Replacing side chains in a nanobody against an Hpt domain

The nanobody covered a largely helical surface on an Hpt domain-containing protein from Hyphomicrobiales. Hydrophobic side chains lined this surface, polar and charged ones bordered it, and a loop bearing a phenylalanine lay at one side. Every structure and outcome described here was computed, and none was measured.

Target sequence: MSAVSQQHFVSHPEPVTSLVFDEDHFARQTFGDFGLQQEIIALFLAQVDDARKALAAPMTTTAWRFMTHTLKGSAGAVGALRLAELAAGWELAGSPKDADMRLAILQQFESETAAFAAAARLYRN

Starting nanobody: QVQLVETGGGLVQTGGSLRLSCKASGRTSGIQVVGWFRQAPGKERDFVAKISYSSGTTTYADSVKGRFTISRDNASNMVYLLMNNLKPEDTAVYYCAAPTLGLVPPPGGLLGQYWGQGTQVTVSS

Predicted starting complex, target first:
């Protein structure tokens, strides 16, 4: 199943673009505990910010795979499904070949991070 | 690195009582909520009760309200489920579970769940 960046669909009936934030999933994973939910969102957003900073410079293949794999797992766990899809695609594609590709990835990441942070606003301290 | 162990299951007649215990051991500092769940043969696992460590708030499934009481003894690191007025439909394997914050090693280690092995409760007619 291919991911479509800002557009959801190709020529087939297929799953729509993933939710920005799957709140039902997040509630199930946290037993609906608001205090835990707030701490998890804070930790996740810190991981996202660390990834954003790492994208400011070239990365080895090993560092890239570790960062994208970790982000994919963390995003999936909290229900940040678009961010999980991005990380999965980056893991498969490998590190960006030049600064222009890295900047494009960073802009997309910042856009999707902002969308998630807005969707998760109620859990933010 | 967290272990949850249930005890207190057994065979009891309709109208009887049992108290289940859930002992958490290992790196328990990240536990902020504990829940009890049950699974009857051939059925999905159902929520029974939960207790928030930070607020003390308890929540119960409708089917057990007024009959079951969840409580916590912080000194012994124990969570209890007191089950009164048991009915045959309460027959199930009972599990305690806790979501954990930051205790699961990377990658993907932001959020996980620990589950006990289960304890059988059988309520005879």

Residues are numbered sequentially along each chain, without an antibody numbering scheme. At the start, the nanobody's Val33, Phe37, Ala97, Pro99 and Gln113 surrounded the target's loop residue Phe31. Its third binding loop, CDR3, laid Leu101, Leu110 and Leu111 across a helical patch that included the target's Leu36, Ile40 and Leu43. Each design was built from the running best and compared with it.

1. With tyrosine in place of Gly35 in CDR1 and lysine in place of Gly108 in CDR3, predicted affinity was much lower. The first glycine had grazed the target's Phe31, and the second its Gly73 and Ser74. The variant could not be placed with confidence. Glycine fits where larger residues cannot, so crowding at either site was a possible cause.

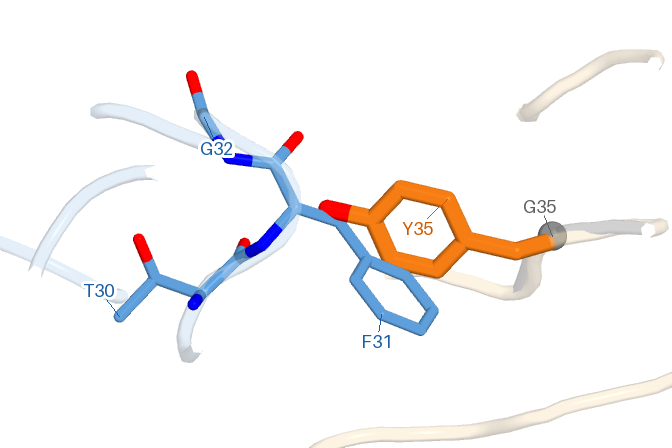
Tyrosine in place of Gly35, overlaid on the earlier pose near the target's Thr30, Phe31 and Gly32, with the old side chain gray, the new one orange and target residues blue. In every panel, a dashed line is a polar contact in that particular model; some don't hold up in repeat predictions, and the text doesn't count them.

2. Serine in place of Pro107 and isoleucine in place of Leu110, both in CDR3, were strongly disfavored by the calculation. The proline had made no lasting contact, whereas the leucine had nestled against the target's Ile40, Leu43, Phe44 and Ser74. No reliable pose emerged. Isoleucine branches closer to the backbone and may have fitted poorly, or losing proline may have loosened the loop.

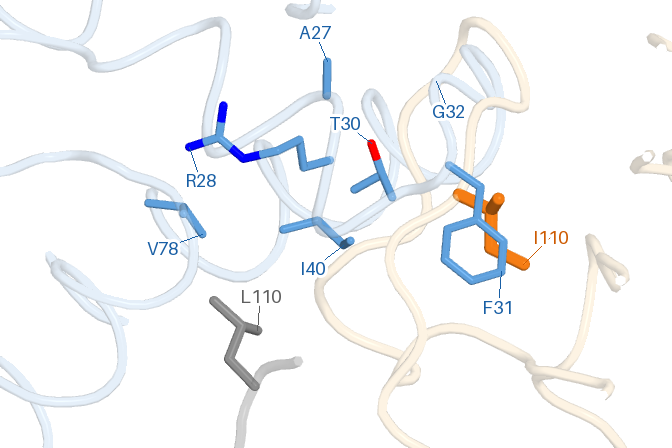
Isoleucine in place of Leu110, overlaid on the earlier pose, with the target's Phe31, Ile40 and Val78.

3. A design with arginine in place of Gly35 and lysine in place of Ser52, in CDR2, was expected to be a far weaker binder. Ser52 had formed a hydrogen bond with the target's Asp33. Although lysine can pair with aspartate, no dependable complex was found, perhaps because the long side chains lacked room beside the target's loop.

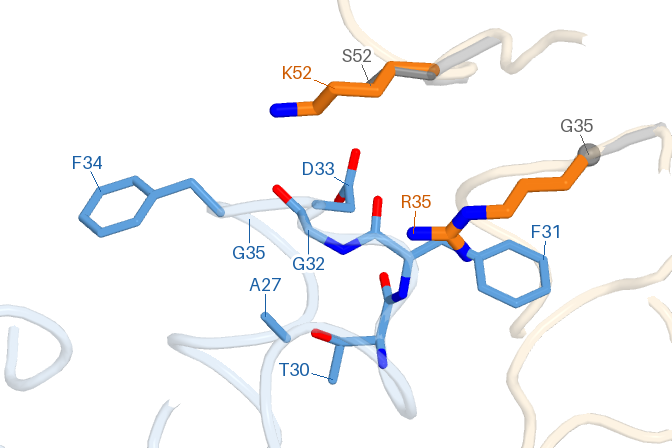
Arginine in place of Gly35 and lysine in place of Ser52, overlaid on the earlier pose near the target's Phe31 and Asp33.

4. Three CDR3 replacements, methionine in place of Ala97, phenylalanine in place of Ala98 and threonine in place of Leu101, sharply decreased predicted affinity. Ala97 had rested against the target's Phe31, with Ala98 just brushing it, while Leu101 had spanned the target's Leu36, Glu39, Ile40 and Leu43. The new pose was uncertain. Added bulk near the ring and a shorter, more polar residue on the hydrophobic patch were both plausible liabilities.

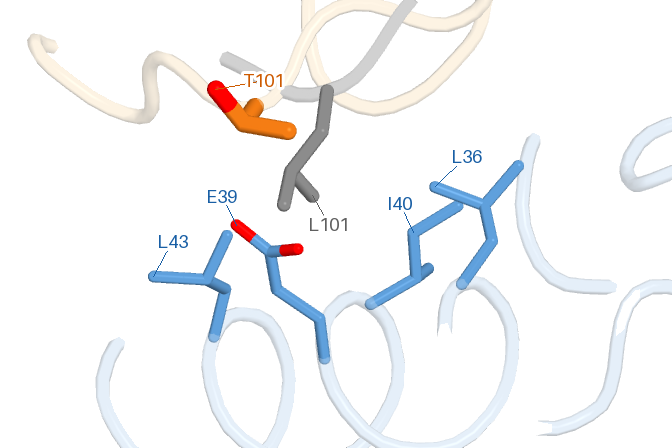
Threonine in place of Leu101, with the target's Leu36, Glu39, Ile40 and Leu43.

5. Lysine in place of Ser52, phenylalanine in place of Pro99 and glutamate in place of Leu110 gave a much lower predicted affinity. Pro99 had fitted among the target's Thr30, Phe31 and Leu36, where an aromatic ring may have been too large. Glutamate would have brought charge into Leu110's hydrophobic surroundings, which is usually costly. With no trustworthy pose, these explanations remained tentative.

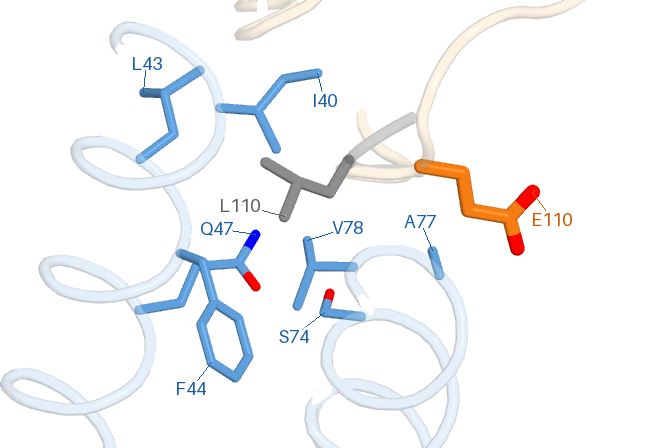
Glutamate in place of Leu110, overlaid on the earlier pose among the target's Ile40, Leu43 and Phe44.

6. Valine in place of Pro99, lysine in place of Gly102 and valine in place of Gly109, all in CDR3, greatly increased predicted affinity. Val99 kept the proline's partners and added the target's Gln29. Neither glycine had held a steady contact, nor did Lys102, but Val109 leaned on the target's Leu43 and made a backbone hydrogen bond to Ser74. The pose also shifted. The nanobody's Leu103 took over from Leu101 at the target's Leu43, Leu111 reached the target's Ala77, and Lys50 bonded to the backbone of the target's Gly32. The nanobody's Gln32 and Ser52 lost their hydrogen bonds. Better coverage of the helices may have outweighed those losses, though no single replacement could be credited. This design became the running best.

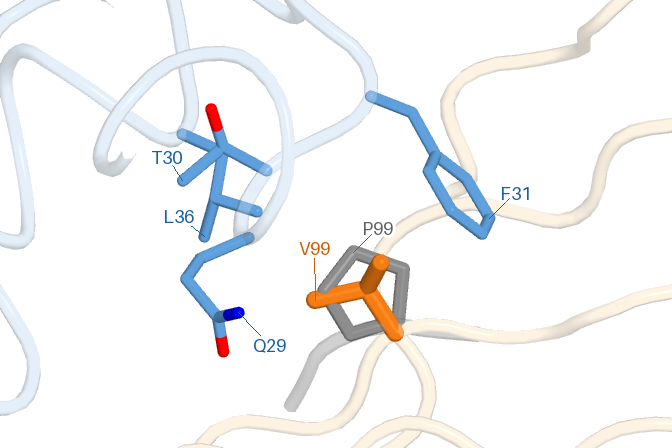
Valine in place of Pro99, with the target's Gln29, Thr30, Phe31 and Leu36.

7. The calculation strongly disfavored aspartate in place of Gly35 together with histidine in place of Leu101 and tyrosine in place of Leu103. The leucines had covered the target's Leu36, Glu39, Ile40 and Leu43 between them. No convincing pose was obtained. Rigid, more polar rings may have suited that patch poorly, and aspartate would have put a charge near the target's Phe31.

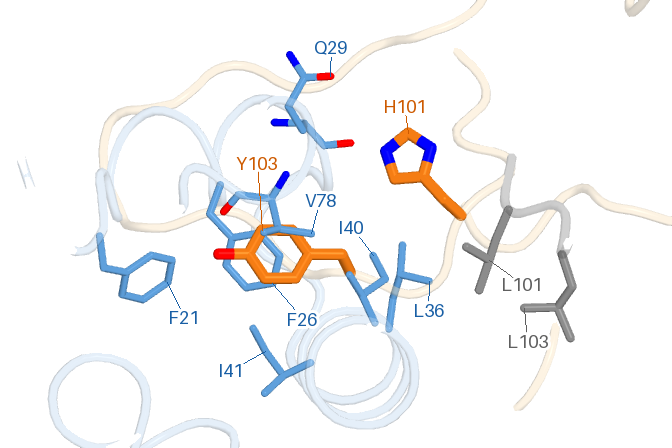
Histidine in place of Leu101 and tyrosine in place of Leu103, overlaid on the earlier pose, with the target's Leu36 and Ile40.

8. With isoleucine in place of Val33 in CDR1 and arginine in place of Pro107, predicted affinity was higher. The longer isoleucine still met the target's Phe31 and Asp33 and now reached Leu36. Proline had only skimmed the target's Gln47 and Asp50, but arginine lay along Ala46 and Gln47 and formed a salt bridge with Asp50. Either gain could have offset the nanobody's Leu101 losing touch with the target's Glu39. Both replacements were carried forward.

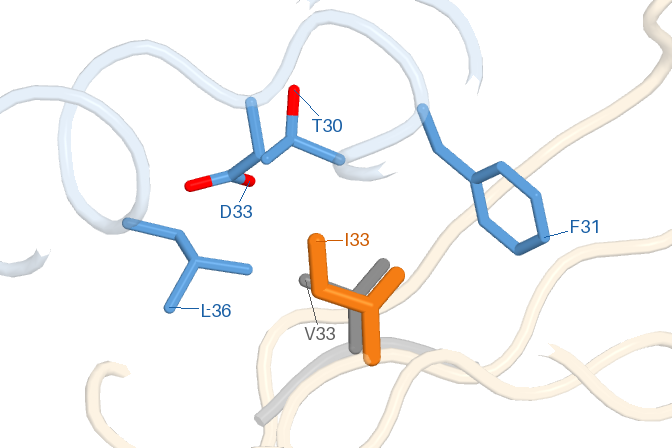
Isoleucine in place of Val33, with the target's Phe31, Asp33 and Leu36.

9. Predicted affinity fell steeply with aspartate in place of Gly35, glycine in place of Ser52 and serine in place of Ala97. Ser52 by then had only a marginal contact with the target's Asp33, while the other two positions bordered its Phe31. The binding geometry was left unresolved, possibly because polar groups made poor neighbors for that nonpolar ring.

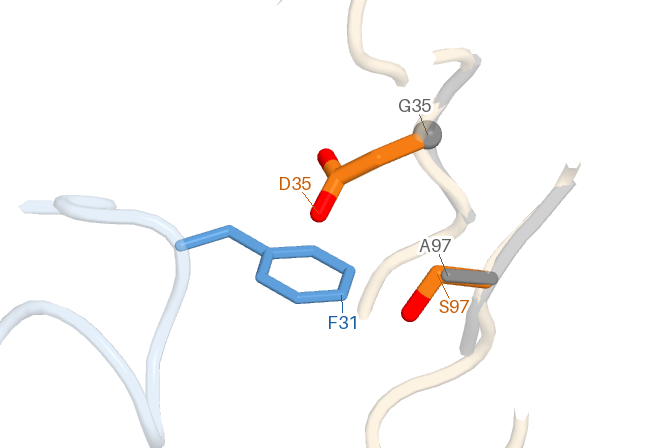
Aspartate in place of Gly35 and serine in place of Ala97, overlaid on the earlier pose beside the target's Phe31.

10. Asparagine in place of Arg107 and leucine in place of Gln113, in CDR3, were expected to make a much weaker binder. The short, neutral asparagine still touched the target's Gln47 but lost Ala46 and the salt bridge to Asp50. Leucine stayed against the target's Phe31, yet its side chain could not reproduce glutamine's hydrogen bond to the Arg28 backbone. The nanobody's Trp115 also lost contact with that phenylalanine. The missing polar links probably contributed.

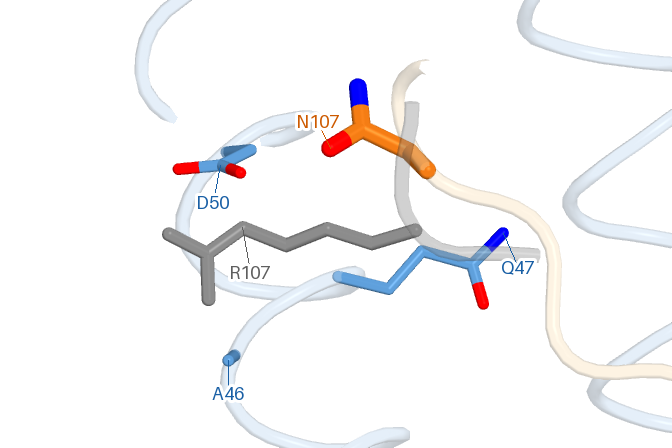
Asparagine in place of Arg107, with the target's Ala46, Gln47 and Asp50.

11. Valine in place of Pro105 and tyrosine in place of Leu111, both in CDR3, lowered predicted affinity considerably. Proline's faint contact with the target's Phe66 disappeared. Leucine had sat against the target's Ile40 and Ala77, whereas tyrosine met Gln29 and Ile40 and hydrogen-bonded to the Ala77 backbone. The nanobody's Val99 parted from the target's Thr30. These contacts did not readily explain so large a decrease.

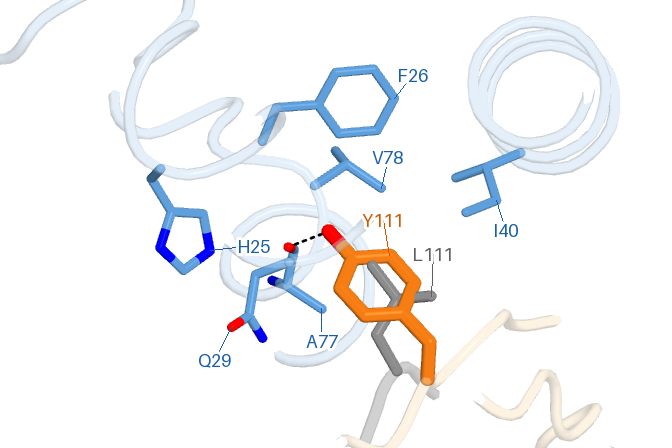
Tyrosine in place of Leu111, with the target's Gln29, Ile40, Ala77 and Val78.

12. Phenylalanine in place of Ala98, valine in place of Leu103 and phenylalanine in place of Leu111 were heavily disfavored by the calculation. Position 98 remained at the fringe of the target's Phe31, and Val103 still met its Leu43. Phe111 even added the target's Gln29 and Val78 to the leucine's partners. The contacts left the result unexplained, and showed that touching more residues need not improve a prediction.

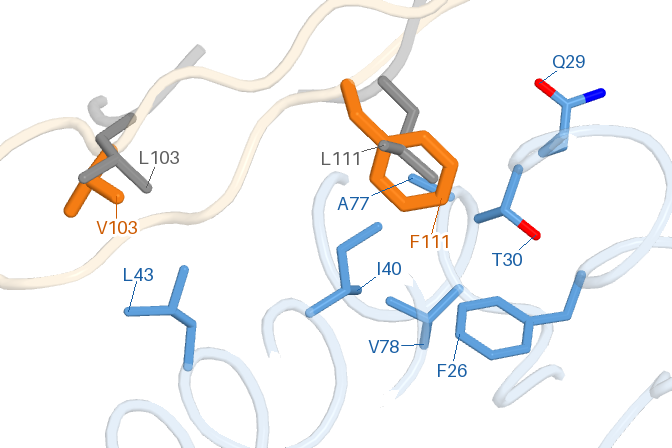
Phenylalanine in place of Leu111 and valine in place of Leu103, with the target's Gln29, Ile40, Leu43, Ala77 and Val78.

13. With serine in place of Val109 and tryptophan in place of Gln113, the design was expected to bind far more weakly. Valine had covered the target's Leu43, and glutamine had linked to its Arg28 backbone while touching Phe31. The calculation settled on no credible pose. Serine offered little hydrophobic surface, and tryptophan may have been too bulky for glutamine's site.

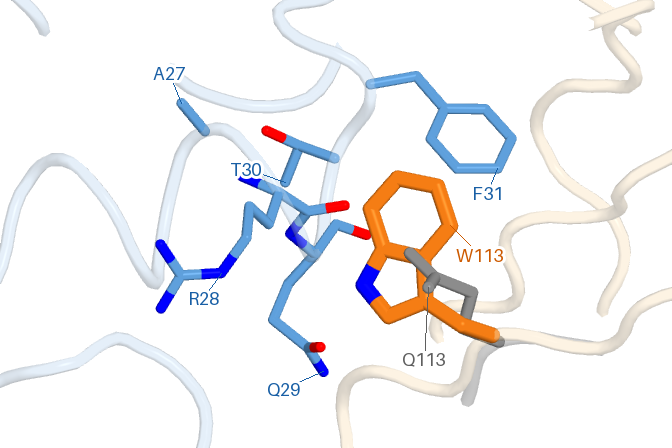
Tryptophan in place of Gln113, overlaid on the earlier pose near the target's Arg28, Gln29 and Phe31.

14. Serine in place of Ala97 and histidine in place of Arg107 decreased predicted affinity. Serine kept the contact with the target's Phe31, although the nanobody's Trp115 lost it. Histidine retained the target's Ala46 and Gln47, but an ordinary hydrogen bond to Asp50 replaced the salt bridge. Histidine is mostly uncharged at neutral pH, so weaker attraction to the aspartate was one likely factor.

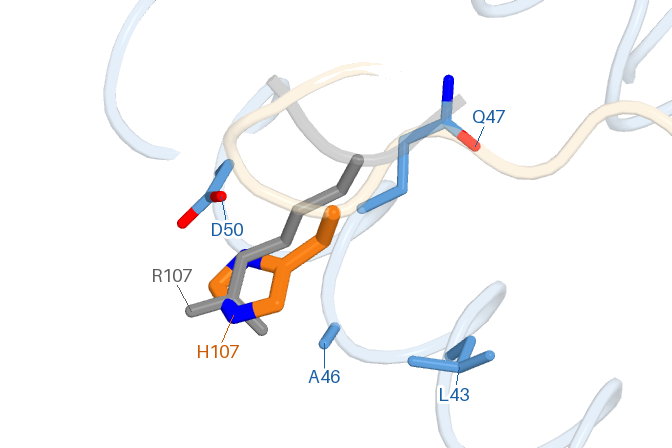
Histidine in place of Arg107, with the target's Ala46, Gln47 and Asp50.

15. With alanine in place of Val99 and valine in place of Gly108, predicted affinity was much higher. Alanine gave up the target's Gln29 and Thr30 and kept only Phe31. Glycine had hovered near the target's Gln47, Thr70 and Ser74, whereas valine settled against Phe66 and Thr70. The nanobody's Leu101 recovered the target's Leu36, Glu39 and Leu43, while Arg107 let go of the target's Gln47 and Trp115 of its Phe31. Trimming one position and filling out the other may have seated CDR3 more snugly. The pair entered the running best.

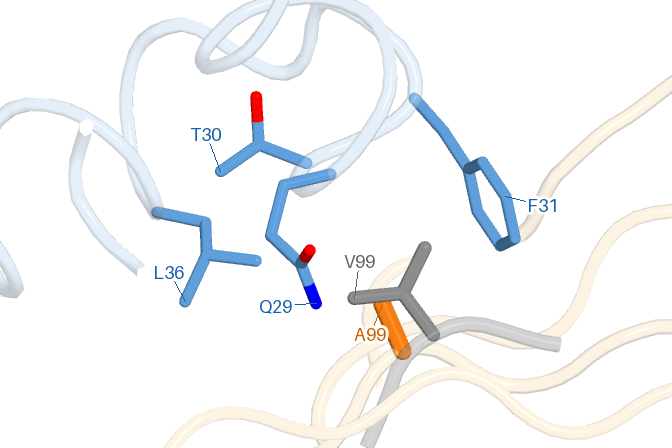
Alanine in place of Val99, with the target's Gln29, Thr30, Phe31 and Leu36.

16. Isoleucine in place of Leu103 and aspartate in place of Gln113 gave a lower predicted affinity. Isoleucine preserved the contact with the target's Leu43. The shorter aspartate only brushed the target's Gln29 and Phe31 and made no hydrogen bond to the Arg28 backbone. Like the leucine and tryptophan tried there, it lacked glutamine's side-chain amide, which may have mattered.

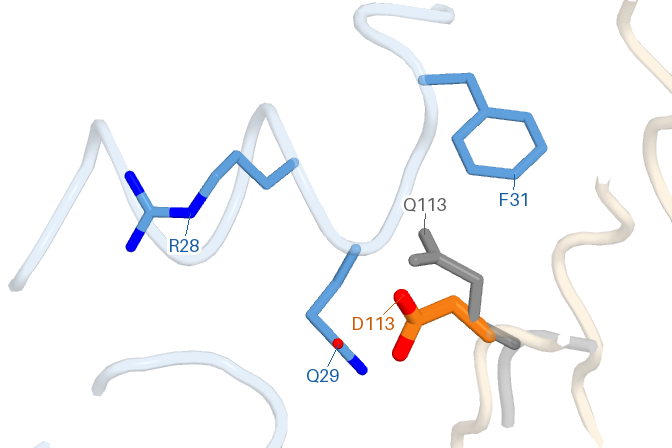
Aspartate in place of Gln113, with the target's Arg28, Gln29 and Phe31.

17. A design with serine in place of Val109 and phenylalanine in place of Leu111 was strongly disfavored by the calculation. Valine had touched the target's Leu43 and made backbone hydrogen bonds to Gln47 and Ser74, but serine held no steady contact. Phenylalanine merely matched leucine's partners. The nanobody's Leu101, Arg107 and Val108 lost the target's Ile40, Ala46 and Phe66, respectively, suggesting that much of the loop had loosened.

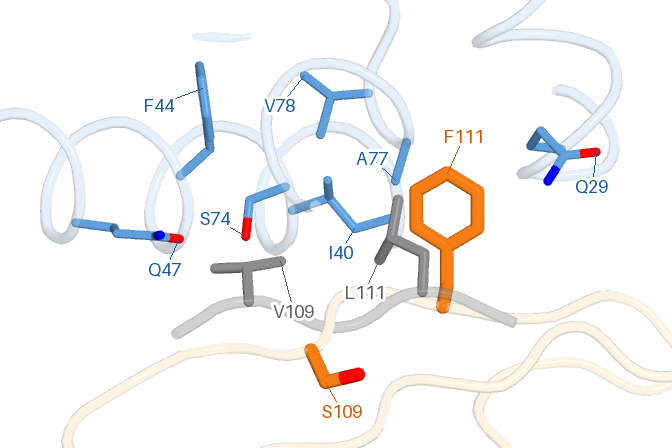
Phenylalanine in place of Leu111 and serine in place of Val109, with the target's Ile40, Gln47, Ser74 and Ala77.

18. Histidine in place of both Arg107 and Val108 brought a large decrease in predicted affinity. His107 traded the salt bridge with the target's Asp50 for a hydrogen bond and lost Ala46. His108 kept the target's Thr70 but not Phe66. The nanobody's Val109 also lost its bond to the target's Gln47, and Leu111 its contact with Gln29. The rings apparently supplied neither arginine's charge nor valine's compact fit.

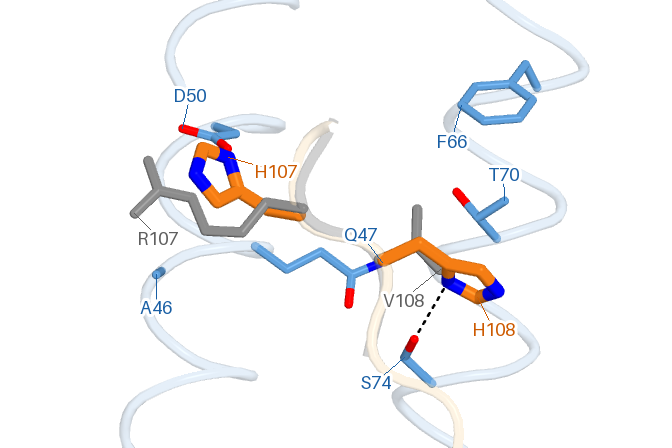
Histidine in place of Arg107 and Val108, with the target's Asp50, Phe66 and Thr70.

Design 15 was the best overall, with a confidently modelled interface and a predicted affinity far above that of the starting nanobody. It carried the replacements Ile33, Ala99, Lys102, Arg107, Val108 and Val109.

Final nanobody: QVQLVETGGGLVQTGGSLRLSCKASGRTSGIQIVGWFRQAPGKERDFVAKISYSSGTTTYADSVKGRFTISRDNASNMVYLLMNNLKPEDTAVYYCAAATLKLVPPRVVLLGQYWGQGTQVTVSS

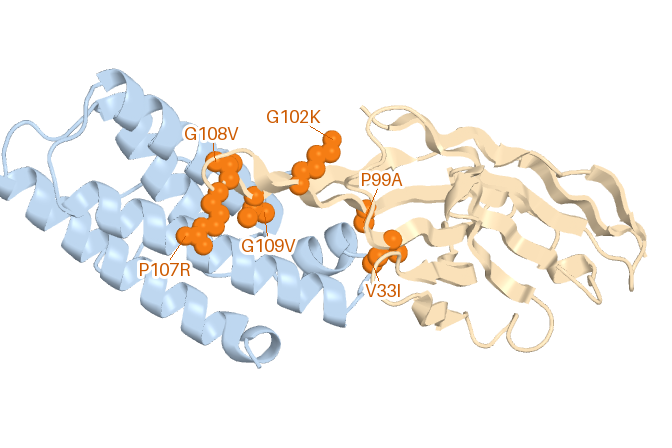
The whole final complex, with the target pale blue, the nanobody pale orange and side chains that differ from the start as orange spheres.

Because replacements always came in groups, the preferences at individual positions were inferences. Around the target's Phe31, the predictions favored a close nonpolar enclosure from the nanobody's Ile33, Phe37, Ala97 and Ala99, with glycine kept at position 35. Across the target's helices, they favored aliphatic side chains: leucines at nanobody positions 101 and 103 and valine at 109 over the patch from Leu36 to Leu43, leucine at 111 against Ile40, Ala77 and Val78, and valine at 108 against Phe66 and Thr70. At the edges they favored well-placed polar groups, with the nanobody's Arg107 and Lys50 pairing with the target's Asp50 and Asp33, and its Gln113 bonding to the target's Arg28 backbone.

The predictions disfavored designs that put bulky or charged residues at nanobody positions 35 and 97 to 99, aromatic rings at 111, or polar side chains at 101, 108 and 109. They also went against every design that gave up the arginine at 107 or the glutamine at 113.